Side-chain substitutions in a minibinder against bacterial TsaE

The starting design was a 68-residue minibinder, modelled with three strands, a loop and a helix lying against the bacterial tRNA threonylcarbamoyladenosine biosynthesis protein TsaE. All structures and outcomes described here were computed, and none has been tested by experiment.

Target sequence: MTDYPLPVNGGLVFYTSGPSETMELGQRLGEGLDAGDVVALTGELGTGKTCFAKGVALGLGLPPSSVITSPSFSLVNEYEGGRATLYHMDVYRLESLADFVSAGLEEYFYAGGVVLMEWADKWPEILPAGSIRVHFNWEGESERGHILKLQFSGLGSSSFIRHREV

Starting binder sequence: GVNVYPYGGFLILIFRDEGNLTPFVAPPADAPETEETIKELLDLHDELNSMSPEELEEFMEELEKLNQ

Predicted structure:
Amino acid sequence: MTDYPLPVNGGLVFYTSGPSETMELGQRLGEGLDAGDVVALTGELGTGKTCFAKGVALGLGLPPSSVITSPSFSLVNEYEGGRATLYHMDVYRLESLADFVSAGLEEYFYAGGVVLMEWADKWPEILPAGSIRVHFNWEGESERGHILKLQFSGLGSSSFIRHREV
Amino acid sequence: GVNVYPYGGFLILIFRDEGNLTPFVAPPADAPETEETIKELLDLHDELNSMSPEELEEFMEELEKLNQ
Repeated sequence: MTDYPLPVNGGLVFYTSGPSETMELGQRLGEGLDAGDVVALTGELGTGKTCFAKGVALGLGLPPSSVITSPSFSLVNEYEGGRATLYHMDVYRLESLADFVSAGLEEYFYAGGVVLMEWADKWPEILPAGSIRVHFNWEGESERGHILKLQFSGLGSSSFIRHREV
Repeated sequence: GVNVYPYGGFLILIFRDEGNLTPFVAPPADAPETEETIKELLDLHDELNSMSPEELEEFMEELEKLNQ
């Protein structure tokens, strides 16, 4: 086992060539998340953020039968049954930070579960210190399929890379 | 768990779950993101995913020797 220091400042980048790879990567992150963690997803519409979210849910141990869908209208979907409650949040349709606060969404960061927030770059100042960020870019089509770039930052001694002290 | 190996300027991450090995490849933190670099990364990723678990275990042993 190599004790290799990992880049923590947004240097860890992956490319995926289909939804199954994107979901698998989300699952690897989810396996290392604990209650209180916040994961902020950013990037263009249709770049696989919900697919990644399904992976994270699997990694948290939610049953595969759980229906993970984008909560664009409900703002937050809550999922129980895993190692921690998953709060899947989507702020795409919110028009202002005042609406975010009025809807009580900030309280989910401190509710003792895992928050997975789509469109988190709308108000990055609201994110708690230590939030994990994943930025999605579409890189094009290839013979392998739709290629996505996922850029991770804020990992620290990241759960997704944390593997040691079991 | 996960094993991490530097290889050819990339990082190879190999996740182990219930005997299954799942490889991923990350580019160097400071490397330019060129079409050539992305192609090399994807080719390496495809090569790793084409290996049987036994082949991948043998490759991991080779990687450990390279990084001693």

The binder's first strand lay mainly along the target's N-terminal segment. Its second and third strands covered a patch formed by target Val13, Phe14, Glu24, Leu25, Arg28 and Phe160, while the following loop and helix reached target Tyr15, Glu21, Arg144, Ile147 and Lys149. Each variant carried one substitution in the binder and was compared with the baseline, meaning the best design up to that point.

1. The substitution p.Asn3Gln, in the first strand, had a neutral predicted effect. Binder Asn3 had rested against target Met1, whereas glutamine, longer by a methylene group, found no consistent partner. The contact with the very end of the target chain therefore appeared dispensable. The starting design remained the baseline.

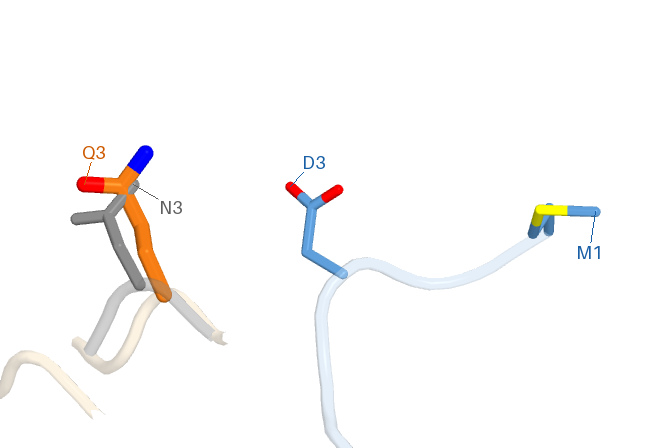
The p.Asn3Gln site with target Met1 and Asp3; in all close-ups the old side chain is gray, the new one orange and the target's residues blue. Here and below, any dashes link polar atoms that lie close in one sampled model; the discussion ignores those that don't recur across predictions.

2. With p.Leu42Asp, in the helix, the variant underperformed in silico and was dropped. Binder Leu42 had lain against target Arg144 and Ile147, but with aspartate the complex could not be modelled reliably. Although a carboxylate might seem a natural partner for arginine, it cannot replace the nonpolar surface that leucine offers to an isoleucine and to the hydrocarbon stem of the arginine side chain.

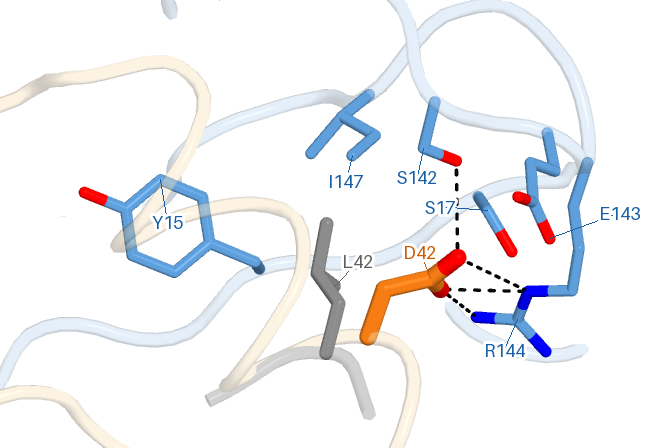
The p.Leu42Asp site with target Tyr15, Ser17, Ser142, Glu143, Arg144 and Ile147.

3. A turn further along the helix, p.His45Arg performed on a par with the baseline. Binder His45 had touched target Glu21. Arginine formed a salt bridge with that residue and hydrogen bonds to target Ser17 and the backbone of Tyr15, while binder Asp46 lost its packing against target Arg144. That loss, or the cost of drawing polar groups out of water, may have offset the new bonds. Histidine was retained.

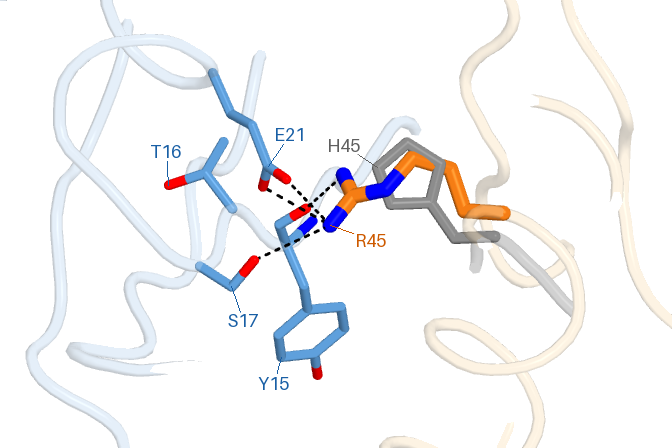
The p.His45Arg site with target Tyr15, Thr16, Ser17 and Glu21.

4. The predicted effect of p.Leu42Ala was negative. Alanine introduced no charge, yet the model gave no dependable placement for the binder once the leucine that met target Arg144 and Ile147 was cut back. Taken with the aspartate variant, this suggested that the position needed nonpolar bulk, which both replacements lacked. Leucine stayed.

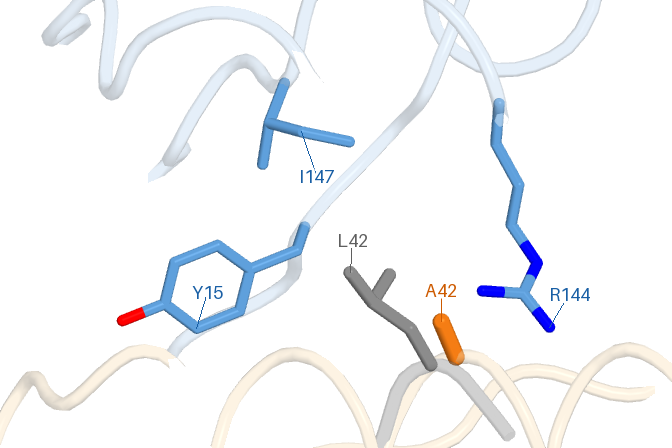
The p.Leu42Ala site with target Tyr15, Arg144 and Ile147.

5. In the second strand, p.Phe15Asp underperformed the baseline in silico. The ring of binder Phe15 had contacted target Arg28 and Phe160, and with aspartate the arrangement of the two proteins became uncertain. An aromatic ring suits both partners, since it can lie against another ring or along an arginine. Aspartate removed that surface and probably brought negative charge near target Glu31 as well. It was not kept.

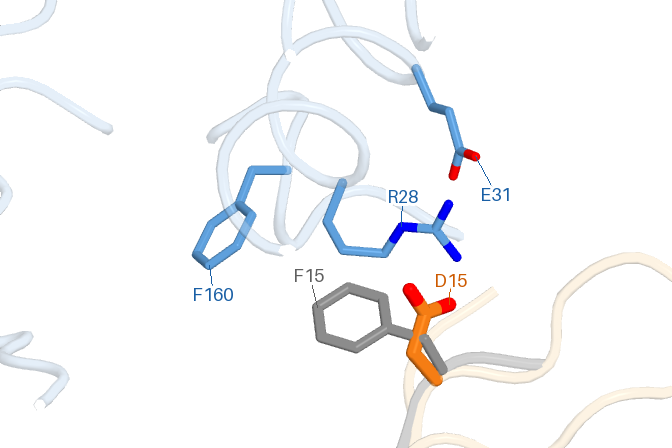
The p.Phe15Asp variant laid onto the baseline pose, with target Arg28, Glu31 and Phe160.

6. The variant p.Leu11Asn, also in the second strand, left the prediction essentially unchanged. Binder Leu11 had leaned on target Tyr4, and asparagine made no lasting contact. Elsewhere, binder Leu42 gained contact with target Tyr15, and binder Glu33 came close to the similarly charged target Glu139. The contact between Leu11 and the target seemed to matter little, and the baseline stood.

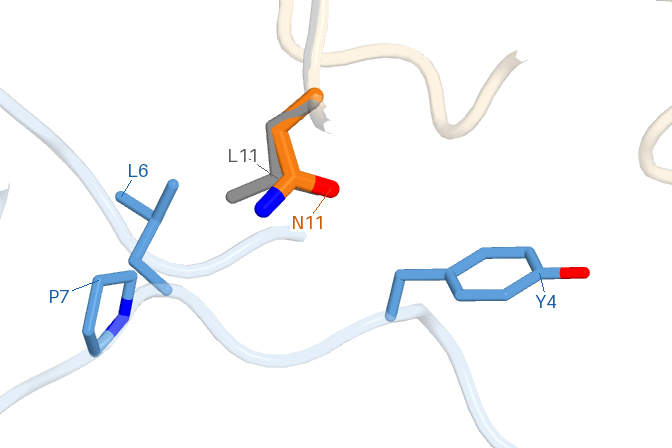
The p.Leu11Asn site with target Tyr4, Leu6 and Pro7.

7. For p.Phe15Tyr, the predicted effect was neutral. Tyrosine preserved the ring contacts with target Arg28 and Phe160 and added a hydrogen bond to the Phe160 backbone, while binder Ala29 lost touch with target Pro7. The contrast with aspartate pointed to the ring as the useful feature, with the hydroxyl bringing no net benefit. Phenylalanine was retained.

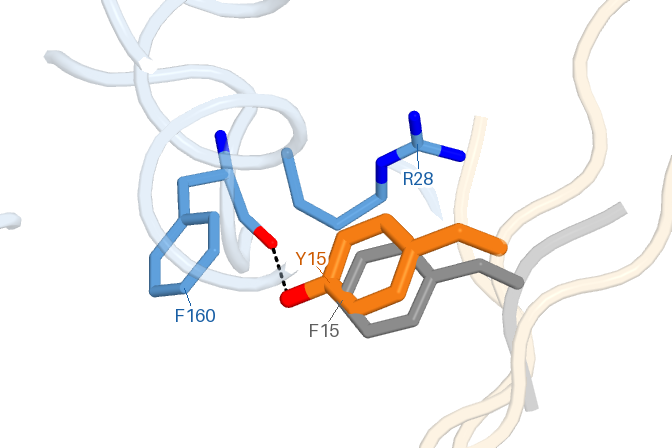
The p.Phe15Tyr site with target Arg28 and Phe160.

8. The loop substitution p.Glu33Trp had a negative predicted effect and was discarded. Binder Glu33 had made a hydrogen bond to target Tyr15 and a salt bridge with target Lys149, whereas the tryptophan variant yielded no trustworthy complex. The substitution both removed a carboxylate and introduced a large, rigid ring system, and this variant alone could not distinguish the two effects.

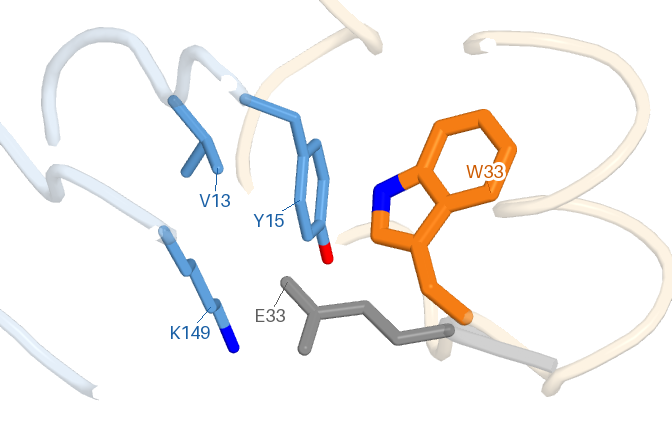
The p.Glu33Trp site with target Val13, Tyr15 and Lys149.

9. Near the start of the first strand, p.Val2Thr roughly matched the baseline in silico. Binder Val2 had sat against target Ile161. Threonine, similar in shape but more polar, only grazed target Phe160, and binder Leu11 lost its contact with target Tyr4. This end of the binder again appeared tolerant of lost contacts. The substitution was not carried forward.

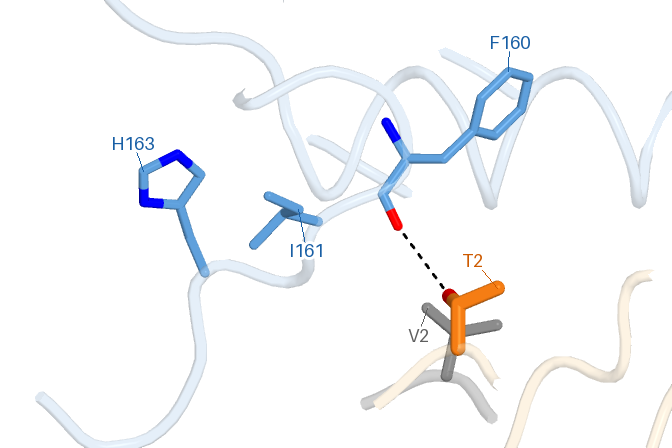
The p.Val2Thr site with target Phe160, Ile161 and His163.

10. Lengthening an acidic side chain in the helix, through p.Asp46Glu, made no appreciable difference to the prediction. Both residues lay against target Arg144 and formed a salt bridge with it. The long, flexible arginine could presumably accommodate either reach, and aspartate stayed in the baseline.

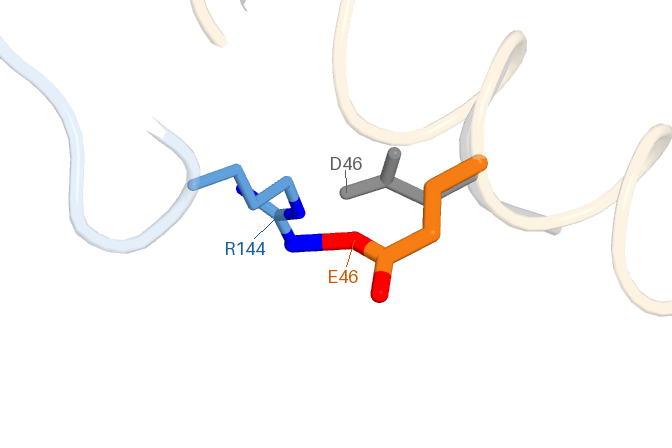
The p.Asp46Glu site with target Arg144.

11. The variant p.Ala26Trp, in the third strand, underperformed in silico. The methyl group of binder Ala26 had met target Phe14, but with tryptophan the binder could no longer be positioned with any certainty. A strand lying close to the target probably left too little room for an indole, however suitable an aromatic neighbor might seem. Alanine was kept.

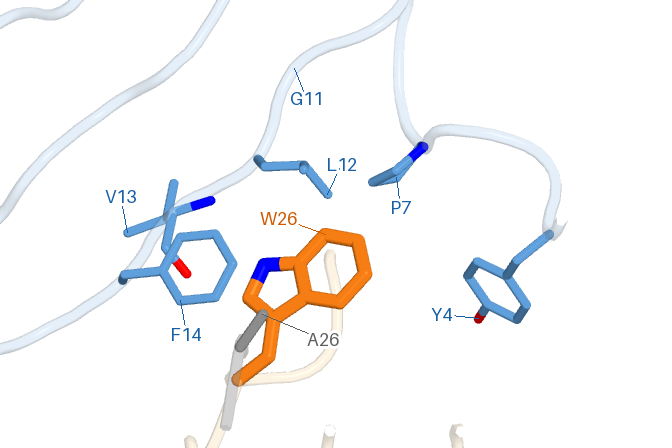
The p.Ala26Trp site with target Tyr4, Pro7, Gly11, Leu12, Val13 and Phe14.

12. In the same strand, p.Thr22Phe outperformed the baseline in silico. Binder Thr22 had contacted only target Glu24, whereas phenylalanine covered both Glu24 and Arg28 on the target helix. Charged residues have nonpolar stems, and the broad ring probably profited from lying across them, perhaps with some attraction between its face and the arginine's positive charge. This variant became the baseline.

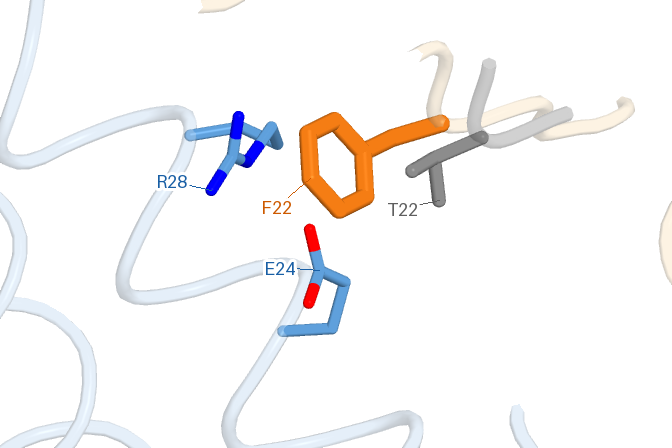
The p.Thr22Phe site with target Glu24 and Arg28.

13. Added to the Phe22 baseline, p.Val4Asn had a neutral predicted effect. In this background, binder Val4 of the first strand touched target Tyr4 and Leu6, and asparagine did the same. The position evidently accepted a polar side chain of similar size, but it offered no advantage, so valine remained.

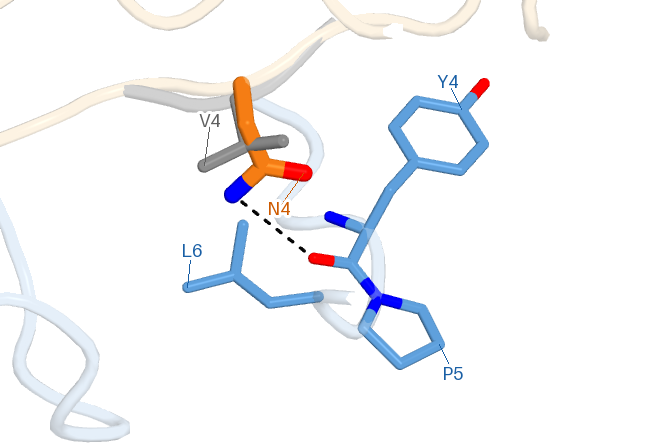
The p.Val4Asn site with target Tyr4, Pro5 and Leu6.

14. The predicted effect of p.Ile38Val, in the helix, was negative. Valine still reached target Tyr15, as isoleucine had, but the binder shifted on the target. Binder His45 gained a hydrogen bond to target Glu21, while binder Phe22 lost its contact with target Arg28. The extra carbon of isoleucine may have helped to seat the helix so that distant contacts could form together. Isoleucine was retained.

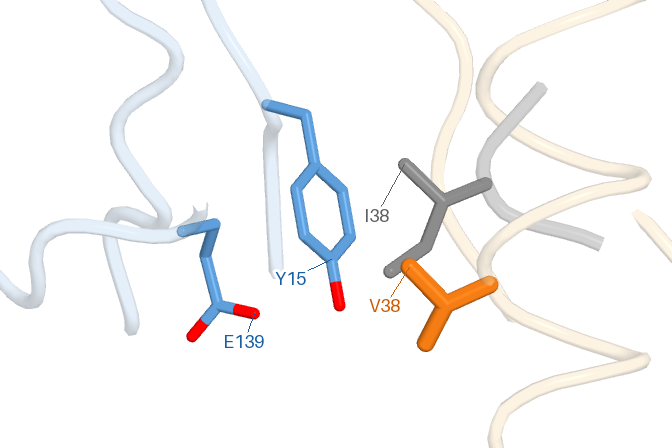
The p.Ile38Val site with target Tyr15 and Glu139.

15. With p.Glu33Ile, the variant neither outperformed nor underperformed the baseline in silico. The glutamate's hydrogen bond to target Tyr15 and salt bridge with target Lys149 gave way to nonpolar contact with Tyr15. The charge was thus replaceable, at least in the Phe22 background, which suggested that tryptophan had fared poorly because of its size or shape. Glutamate stayed in this loop position.

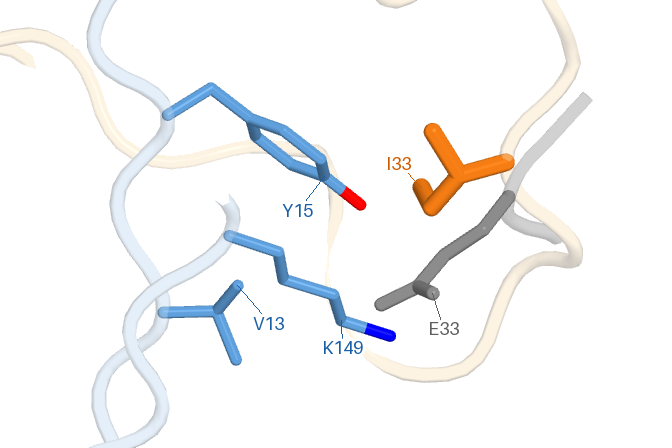
The p.Glu33Ile site with target Val13, Tyr15 and Lys149.

16. The substitution p.Pro27Val, in the third strand, had a strongly positive predicted effect. Binder Pro27 had simply rested against target Val13. Valine kept that contact and added a hydrogen bond between the two backbones, while binder Ala29 settled against target Gly11 and formed a backbone hydrogen bond there too. Proline lacks an amide hydrogen and constrains the chain, whereas valine can donate a hydrogen bond and favors an extended strand. The gain therefore probably came from better pairing with the edge of the target's strand. This variant became the baseline.

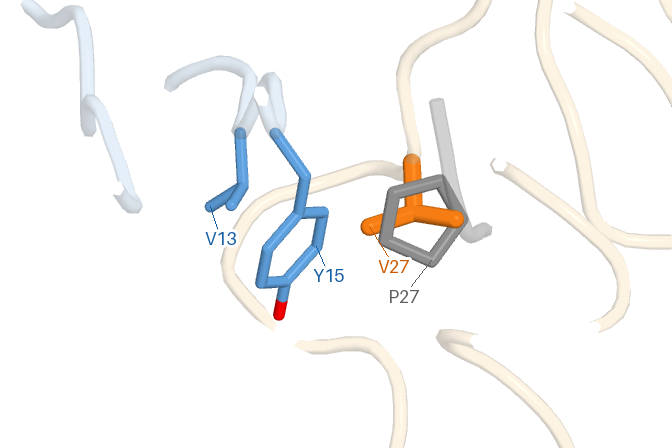
The p.Pro27Val site with target Val13 and Tyr15.

The best design overall combined p.Thr22Phe and p.Pro27Val. It outperformed the starting design in silico by a wide margin, and its interface was predicted with confidence.

Final binder sequence: GVNVYPYGGFLILIFRDEGNLFPFVAVPADAPETEETIKELLDLHDELNSMSPEELEEFMEELEKLNQ

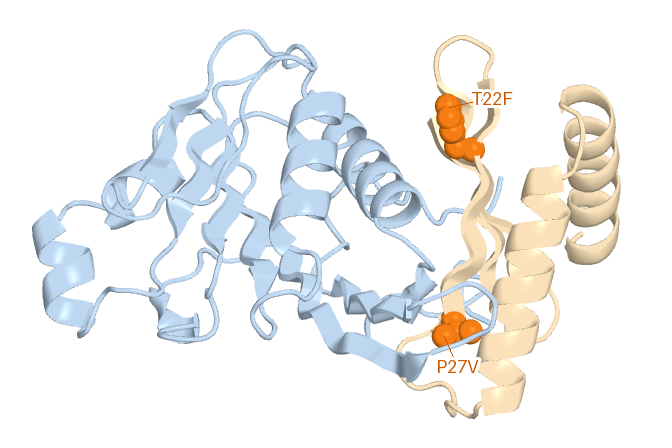
The whole final complex, with the target pale blue, the binder pale orange and the side chains that differ from the start shown as orange spheres.

For this target, the predictions favored a binder whose backbone paired with target Val13 and Gly11, with a strand-forming residue such as valine at binder position 27 and a small one at 26, facing target Phe14. They favored aromatic rings around target Arg28: phenylalanine at 22, and phenylalanine or tyrosine at 15. Binder Phe24 also covered target Phe14, Glu24, Leu25 and Arg28, although it was never varied. In the helix, the preferred side chains were nonpolar and full-sized, with Ile38 against target Tyr15 and Leu42 against target Arg144 and Ile147.

Other positions were more permissive. Either acid served at binder position 46 beside target Arg144, as did glutamate or isoleucine at 33, and the substitutions at 2, 3, 4 and 11 changed little. Additional polar bonds from side chains at 15 and 45 brought no predicted gain. The predictions argued against proline in the pairing strand at 27, tryptophan at 26 or 33, smaller side chains at 38 or 42, and replacing the nonpolar residue at 15 or 42 with aspartate, even beside a target arginine.